User: How does this nanobody sit on its target, a PadR family transcriptional regulator from an unclassified Deinococcus?

Target: MRPTNNILKVLAILSRTPDANHYPLQLSKEAKVNIGTVYALLDRLEQGKYVSSALEDIDPKQAGRPQRRYYHISKEGRAYLNEHVGELRQMFSEVAYA

Starting nanobody: QVQLQESGGGLVQAGGSLRLSCAASGTISSDNLKGWYRQAPGKEREFVATITSRGRTEYADSVKGRFTISRDNAKNTVYLQMNSLKPEDTAVYYCAVYEFGDDLSSFDYDYWGQGTQVTVSS

The predicted pose of the binder on its target:
Amino acid sequence: MRPTNNILKVLAILSRTPDANHYPLQLSKEAKVNIGTVYALLDRLEQGKYVSSALEDIDPKQAGRPQRRYYHISKEGRAYLNEHVGELRQMFSEVAYA
Amino acid sequence: QVQLQESGGGLVQAGGSLRLSCAASGTISSDNLKGWYRQAPGKEREFVATITSRGRTEYADSVKGRFTISRDNAKNTVYLQMNSLKPEDTAVYYCAVYEFGDDLSSFDYDYWGQGTQVTVSS
Repeated sequence: MRPTNNILKVLAILSRTPDANHYPLQLSKEAKVNIGTVYALLDRLEQGKYVSSALEDIDPKQAGRPQRRYYHISKEGRAYLNEHVGELRQMFSEVAYA
Repeated sequence: QVQLQESGGGLVQAGGSLRLSCAASGTISSDNLKGWYRQAPGKEREFVATITSRGRTEYADSVKGRFTISRDNAKNTVYLQMNSLKPEDTAVYYCAVYEFGDDLSSFDYDYWGQGTQVTVSS
């Protein structure tokens, strides 16, 4: 899979906190990428096994909201990101500095 | 180059239904679908619904339970079934796809259709 700016932005956010559950709306806000694009990117990344996903383990009635799908970067995703680290630095200068 | 054509818009009374279609031409797979968006006069374009190549759907809260997105991969077409329409749903509806660039020196592109008008009268 060829690296692009939006792919690397999303992978970088996932990789910064690899143990946290990441949600498409949160990724959209942090990466400053349109939510529809984020859904498309995540689907392609999951097909390539660069990320994995699952539904939240919550009871929707008790939580007062529907279950959400969350994402984690995989080993393959981290390897891909590490290969392209230079482009990542340039893209992070465009996203909020953490 | 992807070309997108929305169709199925029109005038309908509140409580009515419409079905929008978005046909994509060219060599680009529907796997890059961003989804359906809409823009009312004087407002920003907002996300409505999307469906992934694996059939996962997501909706804006304002349309959940009333709108249903589906796709026909053989026809390279995406549909938006809009039920229980309200005057607030009046907008130009767009479909969009996301095309990845060839490499890091290329930028990703969004392709938008020309839109189809939906008008819901009370």

Advisor: Its framework residues Tyr37 and Phe47 meet the target's Asn34 to Tyr39. CDR2 lies along a target helix at Asp43, Glu46 and Gln47, while CDR3 reaches from that helix to the target's N-terminus. Numbering is sequential along each chain, not by an antibody scheme. All structures and binding outcomes here are computed, not measured.

User: The first round mutates the binder with S53K and D108S. Ser53 hydrogen-bonds to target Asp43, and Asp108 to target Thr4 and Asn6. Is binding lost?

Advisor: Yes, predicted binding declines, and the variant has no reliable pose. Both mutations disturb hydrogen-bonding side chains, so either could be responsible. The starting sequence remains the working design.

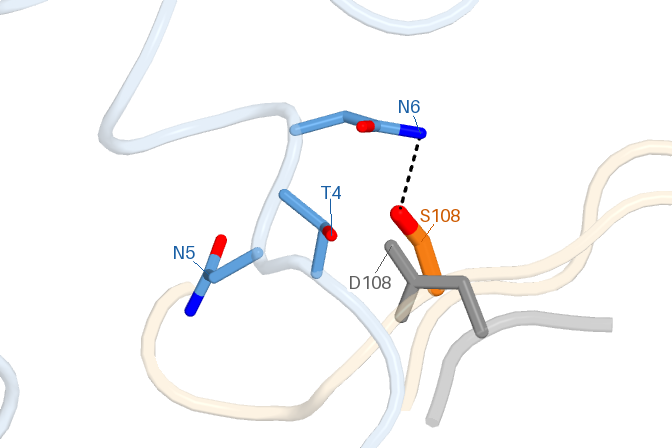
D108S near target Thr4, Asn5 and Asn6, with the old side chain gray, the new one orange and target residues blue. Each close-up shows one of several predicted models, with close polar atoms joined by dashes; the text counts only contacts that most of the models share.

User: Arg56 in CDR2 forms a salt bridge with target Glu46 but also lies against target Arg69. Does R56E leave affinity intact?

Advisor: No, predicted affinity drops sharply, with no dependable placement. Glutamate might suit Arg69, but it probably turns attraction to Glu46 into repulsion.

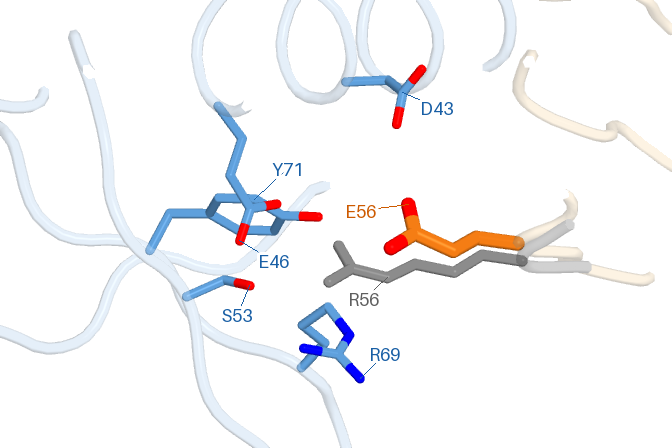
R56E with target Asp43, Glu46, Arg69 and Tyr71.

User: Comment on whether R56Y with E58Y favours binding. Arg56 has that same bridge, and Glu58 rests on target Tyr39.

Advisor: The pair strongly disfavours it in the prediction, and the pose is uncertain. Losing the bridge is a plausible cause, though two bulky rings may also crowd the site.

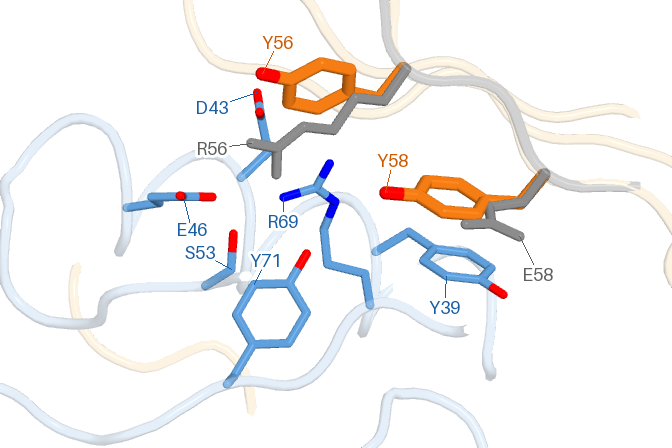
R56Y and E58Y near target Tyr39, Glu46 and Arg69.

User: Lys34 in CDR1 has no steady contact, while Tyr98 in CDR3 packs against target Thr37 and Leu41. Briefly: K34L plus Y98W, and binding?

Advisor: Predicted binding is badly impaired, and no clear pose emerges. Tryptophan may be too large, or the lysine may matter more than it appears to.

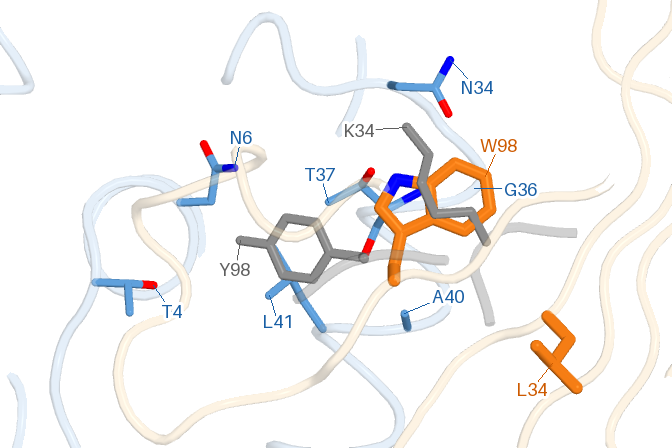
K34L and Y98W near target Asn34, Thr37 and Leu41.

User: With only that lysine changed, does K34S bind more tightly than the working design?

Advisor: No, less tightly by prediction, and without a trustworthy pose. Lys34 therefore seems to contribute, although its contacts in this design don't explain how.

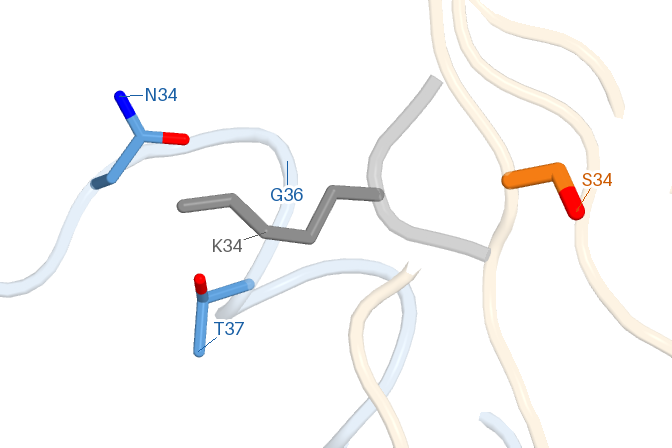
K34S beside target Asn34, Gly36 and Thr37.

User: In CDR3, Phe100 lies on target Leu41 and Arg44, and Gly101 grazes target Thr4. Is binding lost with F100I and G101L?

Advisor: Yes, modelled binding declines, and the placement is unresolved. Replacing glycine may restrict the loop, but that can't be separated from removing the ring.

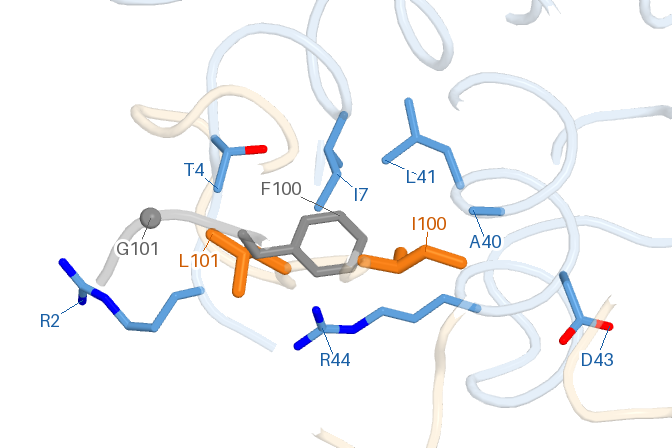
F100I and G101L near target Thr4, Leu41 and Arg44.

User: Do Y98F and D102P leave affinity intact? Tyr98 sits on target Thr37 and Leu41, and Asp102 only brushes target Arg2.

Advisor: No, computed affinity falls steeply, with no convincing pose. The missing hydroxyl could matter, or proline could force an unsuitable backbone shape on CDR3.

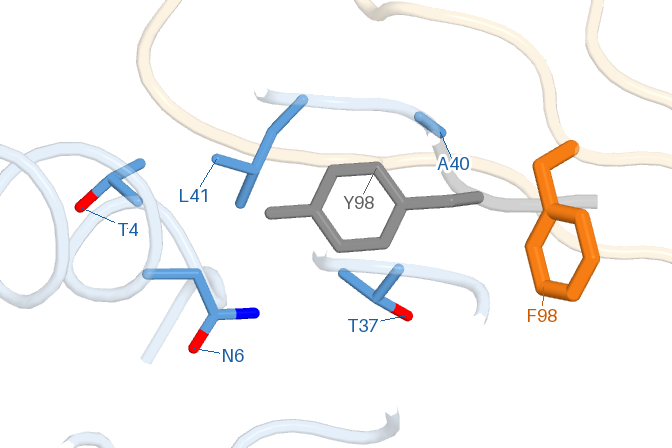
Y98F near target Thr37, Ala40 and Leu41.

User: Arg54 in CDR2 forms salt bridges with target Asp43 and Glu46 and leans on Gln47. Does R54Y, paired with D102A at that light Arg2 contact, favour or disfavour binding?

Advisor: It heavily disfavours predicted binding, leaving the pose in doubt. A rigid ring may fit poorly against this polar patch, though the loss of Asp102 could also contribute.

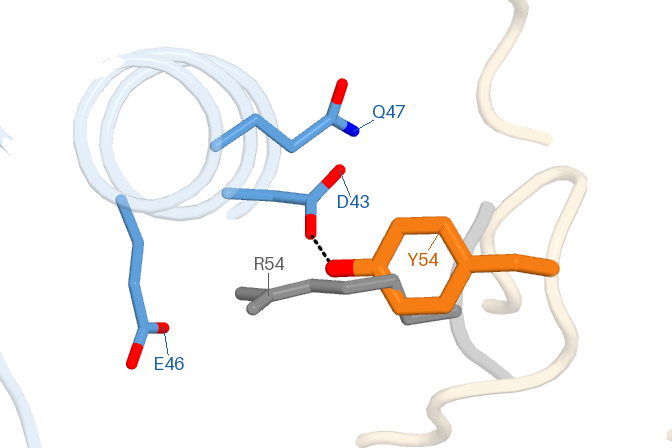
R54Y beside target Asp43, Glu46 and Gln47.

User: F100Y adds a hydroxyl to the ring lying on target Leu41 and Arg44. Briefly, its effect on binding?

Advisor: It impairs predicted binding, and no firm pose results. Perhaps the hydroxyl finds too little room or no partner there.

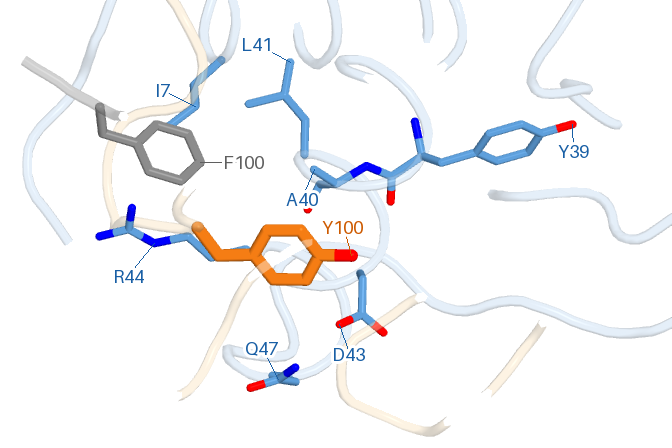
F100Y near target Ala40, Leu41 and Arg44.

User: Asp31 in CDR1 makes no lasting contact. Does the D31I variant bind more tightly than the working design?

Advisor: Yes, it is predicted to bind more tightly, and it becomes the working design. Ile31 makes no lasting contact either, but binder Asn32 now packs on target Ala40, and binder Leu104 on target Asn5. The benefit is probably indirect, perhaps through the shape of CDR1.

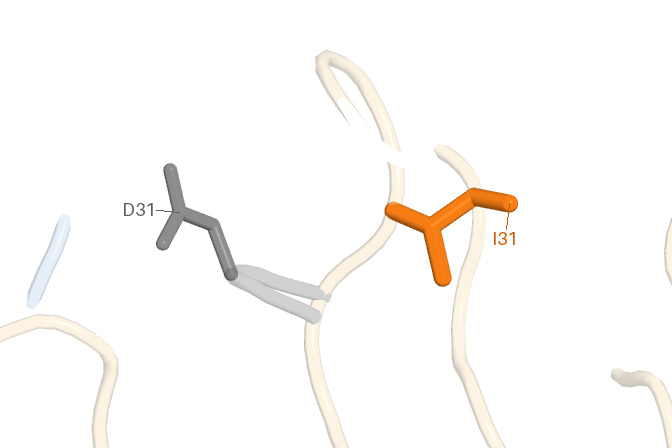
D31I, with no target residue close enough to be drawn.

User: Binder Lys34 now hydrogen-bonds to target Asn34 and Thr37, and binder Thr52 to target Asp43. Is binding lost with K34H and T52K?

Advisor: Yes, predicted binding declines greatly, with no settled pose. Histidine may not reach the lysine's partners, and lysine may be too long for the threonine's place.

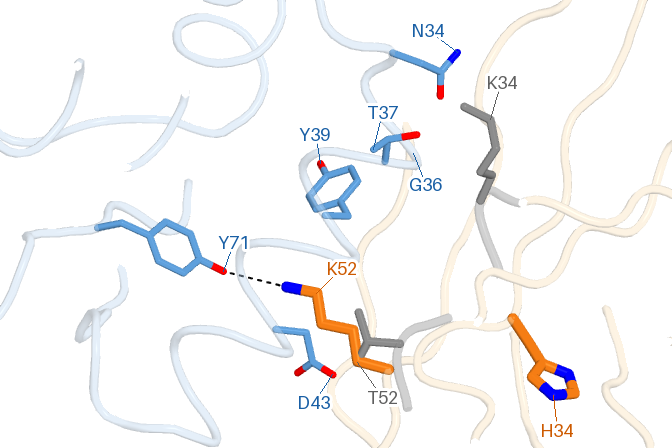
K34H and T52K near target Asn34, Thr37 and Asp43.

User: Do N32E and R56K leave affinity intact? Asn32 touches target Ala40, and Arg56 still pairs with target Glu46.

Advisor: No, expected affinity drops a long way. Lys56 keeps the bridge, remains near target Arg69, and contacts target Asp43 and Tyr71. Glu32 has no steady partner, and binder Lys34 loses its packing and its bond to target Thr37. Binder Leu33, Asp61 and Asp108 gain contacts, apparently without compensating. Disruption of CDR1 may be the cost, though neither mutation is isolated.

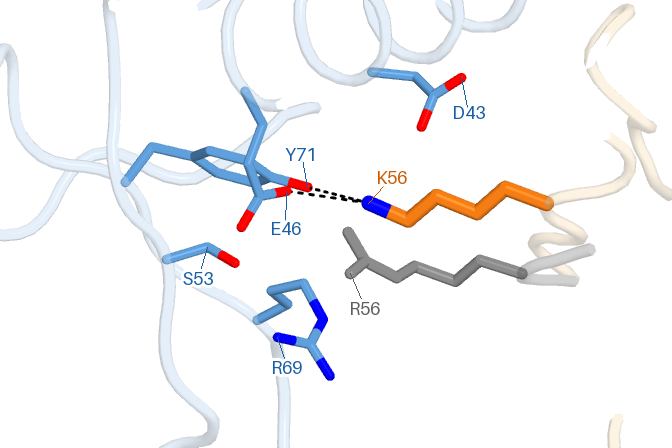
R56K with target Asp43, Glu46, Arg69 and Tyr71.

User: Comment on D102T with D108S. Asp102 skims target Arg2, and Asp108 hydrogen-bonds to target Asn6.

Advisor: They strongly disfavour binding in the prediction, and the binder can't be placed reliably. Both remove negative charge near the target's N-terminus, and serine may be too short to reach Asn6.

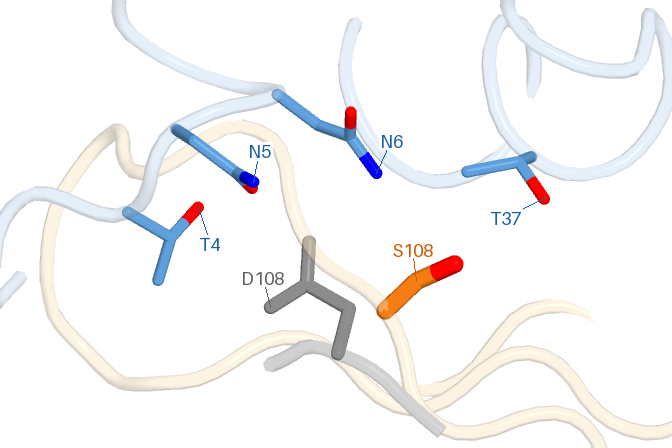
D108S near target Thr4, Asn5, Asn6 and Thr37.

User: R54S replaces the arginine bridging target Asp43 and Glu46, while D108E lengthens the acid bonded to target Asn6. Briefly, what happens to binding?

Advisor: Predicted binding improves, and both mutations are carried forward. Ser54 hydrogen-bonds to target Asp43 through its side chain and backbone. Glu108 packs on target Asn5 and Asn6 and bonds to the Asn6 backbone. The two contacts gained with D31I disappear. Arg54's bridges are evidently dispensable here, and closer fit or longer reach may explain the gain.

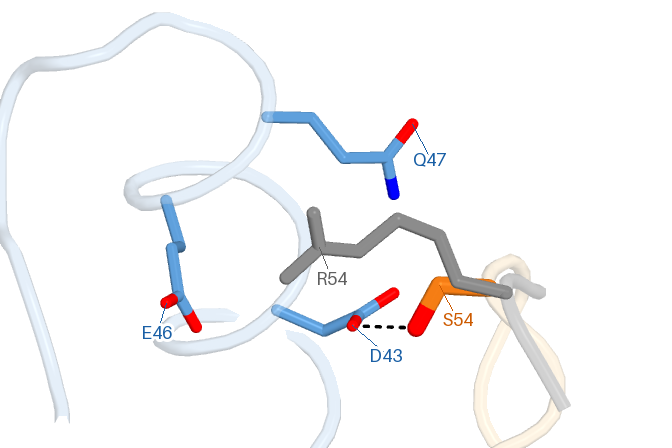
R54S beside target Asp43, Glu46 and Gln47.

User: S54N replaces that serine bonded to target Asp43. Does it bind more tightly than the working design?

Advisor: No, about as tightly in the prediction, so Ser54 stays. Asn54 has no steady contact, binder Thr52 loses its bond to target Asp43 and its packing on Tyr39, and binder Lys34 stops packing on target Asn34. The contacts don't explain why this costs so little.

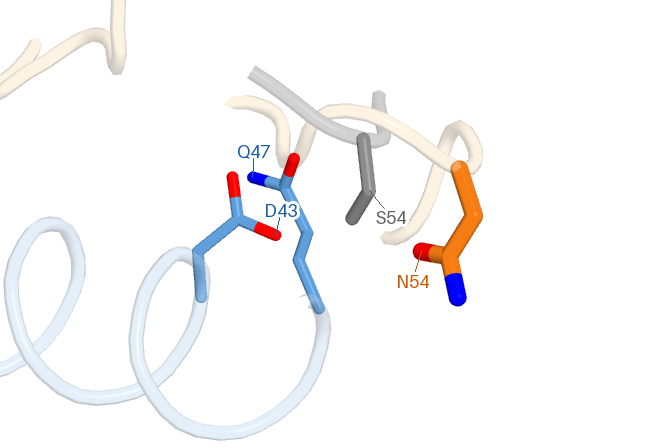
S54N near target Asp43 and Gln47.

User: In CDR3, Leu104 now packs against target Ile7, Leu8 and His84, while Ser106 has no regular partner. Is binding lost with L104S and S106L?

Advisor: No, binding is predicted to strengthen, and both join the working design. The pose shifts: Ser104 has no steady contact, while Leu106 packs on target Met91 and forms a backbone-to-backbone hydrogen bond with target Asn5. Binder Phe100 moves from target Leu41 to Thr4, binder Tyr98 gains target Ala40, and binder Lys34 leaves target Gly36. Relocating the leucine plausibly lets the loop combine hydrophobic packing with backbone pairing.

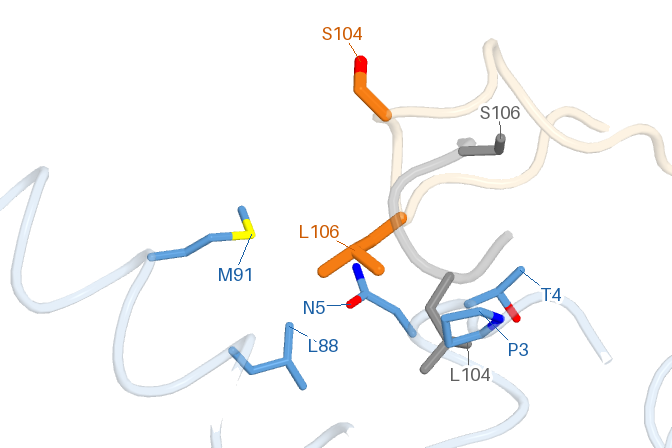
L104S and S106L near target Pro3, Asn5, Leu88 and Met91.

User: Ser54 still bonds to target Asp43, and Glu108 now bonds to and packs on target Thr4 and Asn6. Do S54N and E108S leave affinity intact?

Advisor: No, predicted affinity plunges, and the pose becomes unreliable. S54N alone is roughly neutral in the previous working design, so suspicion falls on Ser108, which lacks glutamate's reach and charge.

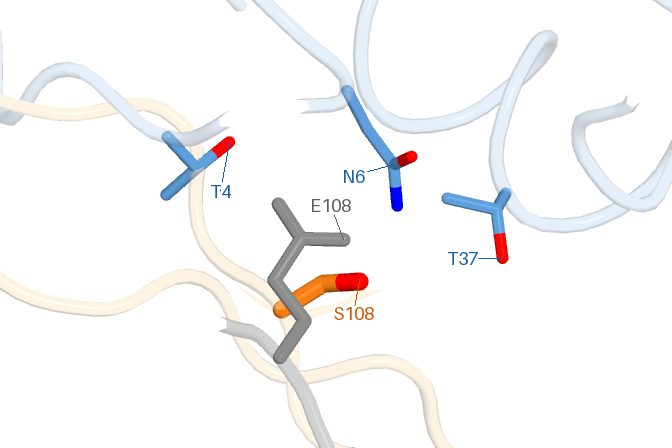
E108S near target Thr4, Asn6 and Thr37.

User: Asn32 currently has no stable contact, and Phe100 rests on target Thr4. Does N32T with F100V favour or disfavour binding?

Advisor: It favours predicted binding, and both are kept. Thr32 lightly touches target Ala40 and Arg44, and Val100 still packs on Thr4. Binder Lys34 regains target Gly36, binder Ser53 adds a backbone bond to target Asp43, and Leu106 reaches target Pro3. With position 100 already away from Leu41, a smaller side chain may suffice, though the credit can't be divided.

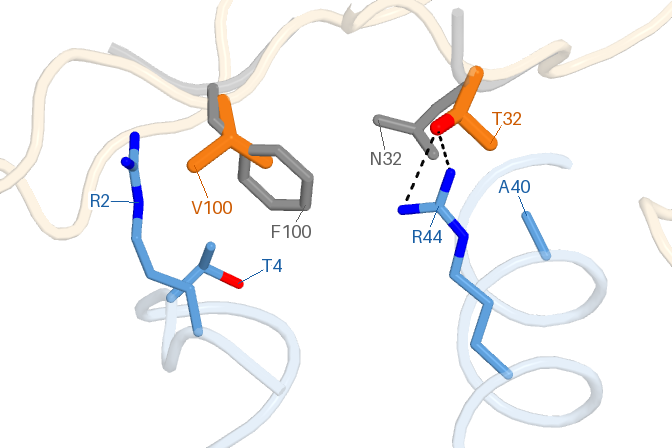
N32T and F100V near target Thr4, Ala40 and Arg44.

User: Binder Lys34 packs on target Asn34 and Gly36 and hydrogen-bonds to Thr37. Briefly: K34Y and binding?

Advisor: Predicted binding suffers severely, with no credible pose. A ring probably can't replace lysine's slender, flexible reach, consistent with the declines in the variants carrying leucine, serine or histidine there.

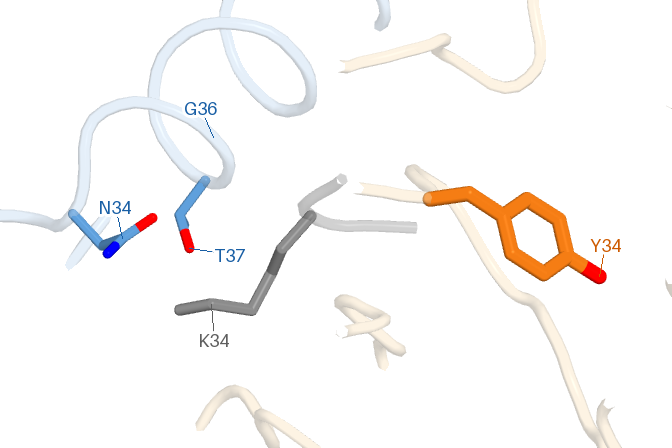
K34Y beside target Asn34, Gly36 and Thr37.

User: Which design is best overall?

Advisor: The one carrying D31I, N32T, R54S, F100V, L104S, S106L and D108E. It is predicted to bind far better than the start, with a confidently modelled interface.

Final sequence: QVQLQESGGGLVQAGGSLRLSCAASGTISSITLKGWYRQAPGKEREFVATITSSGRTEYADSVKGRFTISRDNAKNTVYLQMNSLKPEDTAVYYCAVYEVGDDSSLFEYDYWGQGTQVTVSS

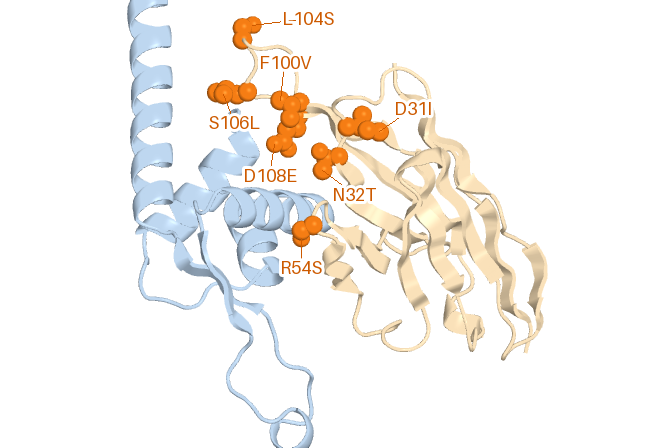
The final complex, with the target pale blue, the binder pale orange and side chains that differ from the start as orange spheres.

User: What does this target want from a binder?

Advisor: The predictions favour contacts in three regions. Around target Asn34 to Tyr39, they favour the binder's long, charged Lys34, alongside aromatic Tyr37, Phe47 and Tyr98, with Thr50 and Glu58 resting on Tyr39.

At target Asp43, they favour small hydroxyl-bearing residues, the binder's Thr52, Ser53 and Ser54, although position 54 tolerates asparagine. Next to these, binder Arg56 pairs with target Glu46 and hydrogen-bonds to Tyr71.

At the target's N-terminus, they favour a long acid at binder position 108 for Thr4 and Asn6, and a compact hydrophobic residue at 100 for Thr4. Binder Leu106 packs on target Pro3, Thr4 and Leu88 while pairing with the Asn5 backbone. Target Arg2 is held by the backbone of binder Gly101 and Asp102 and a salt bridge from Asp103. Off the interface, isoleucine is preferred to aspartate at binder position 31.

The predictions argue against replacing Lys34 or putting an acid at 56. Serine at 108, bulky residues in CDR2 and changes at 98, 101 or 102 also look unfavourable, though that evidence comes only from paired mutations.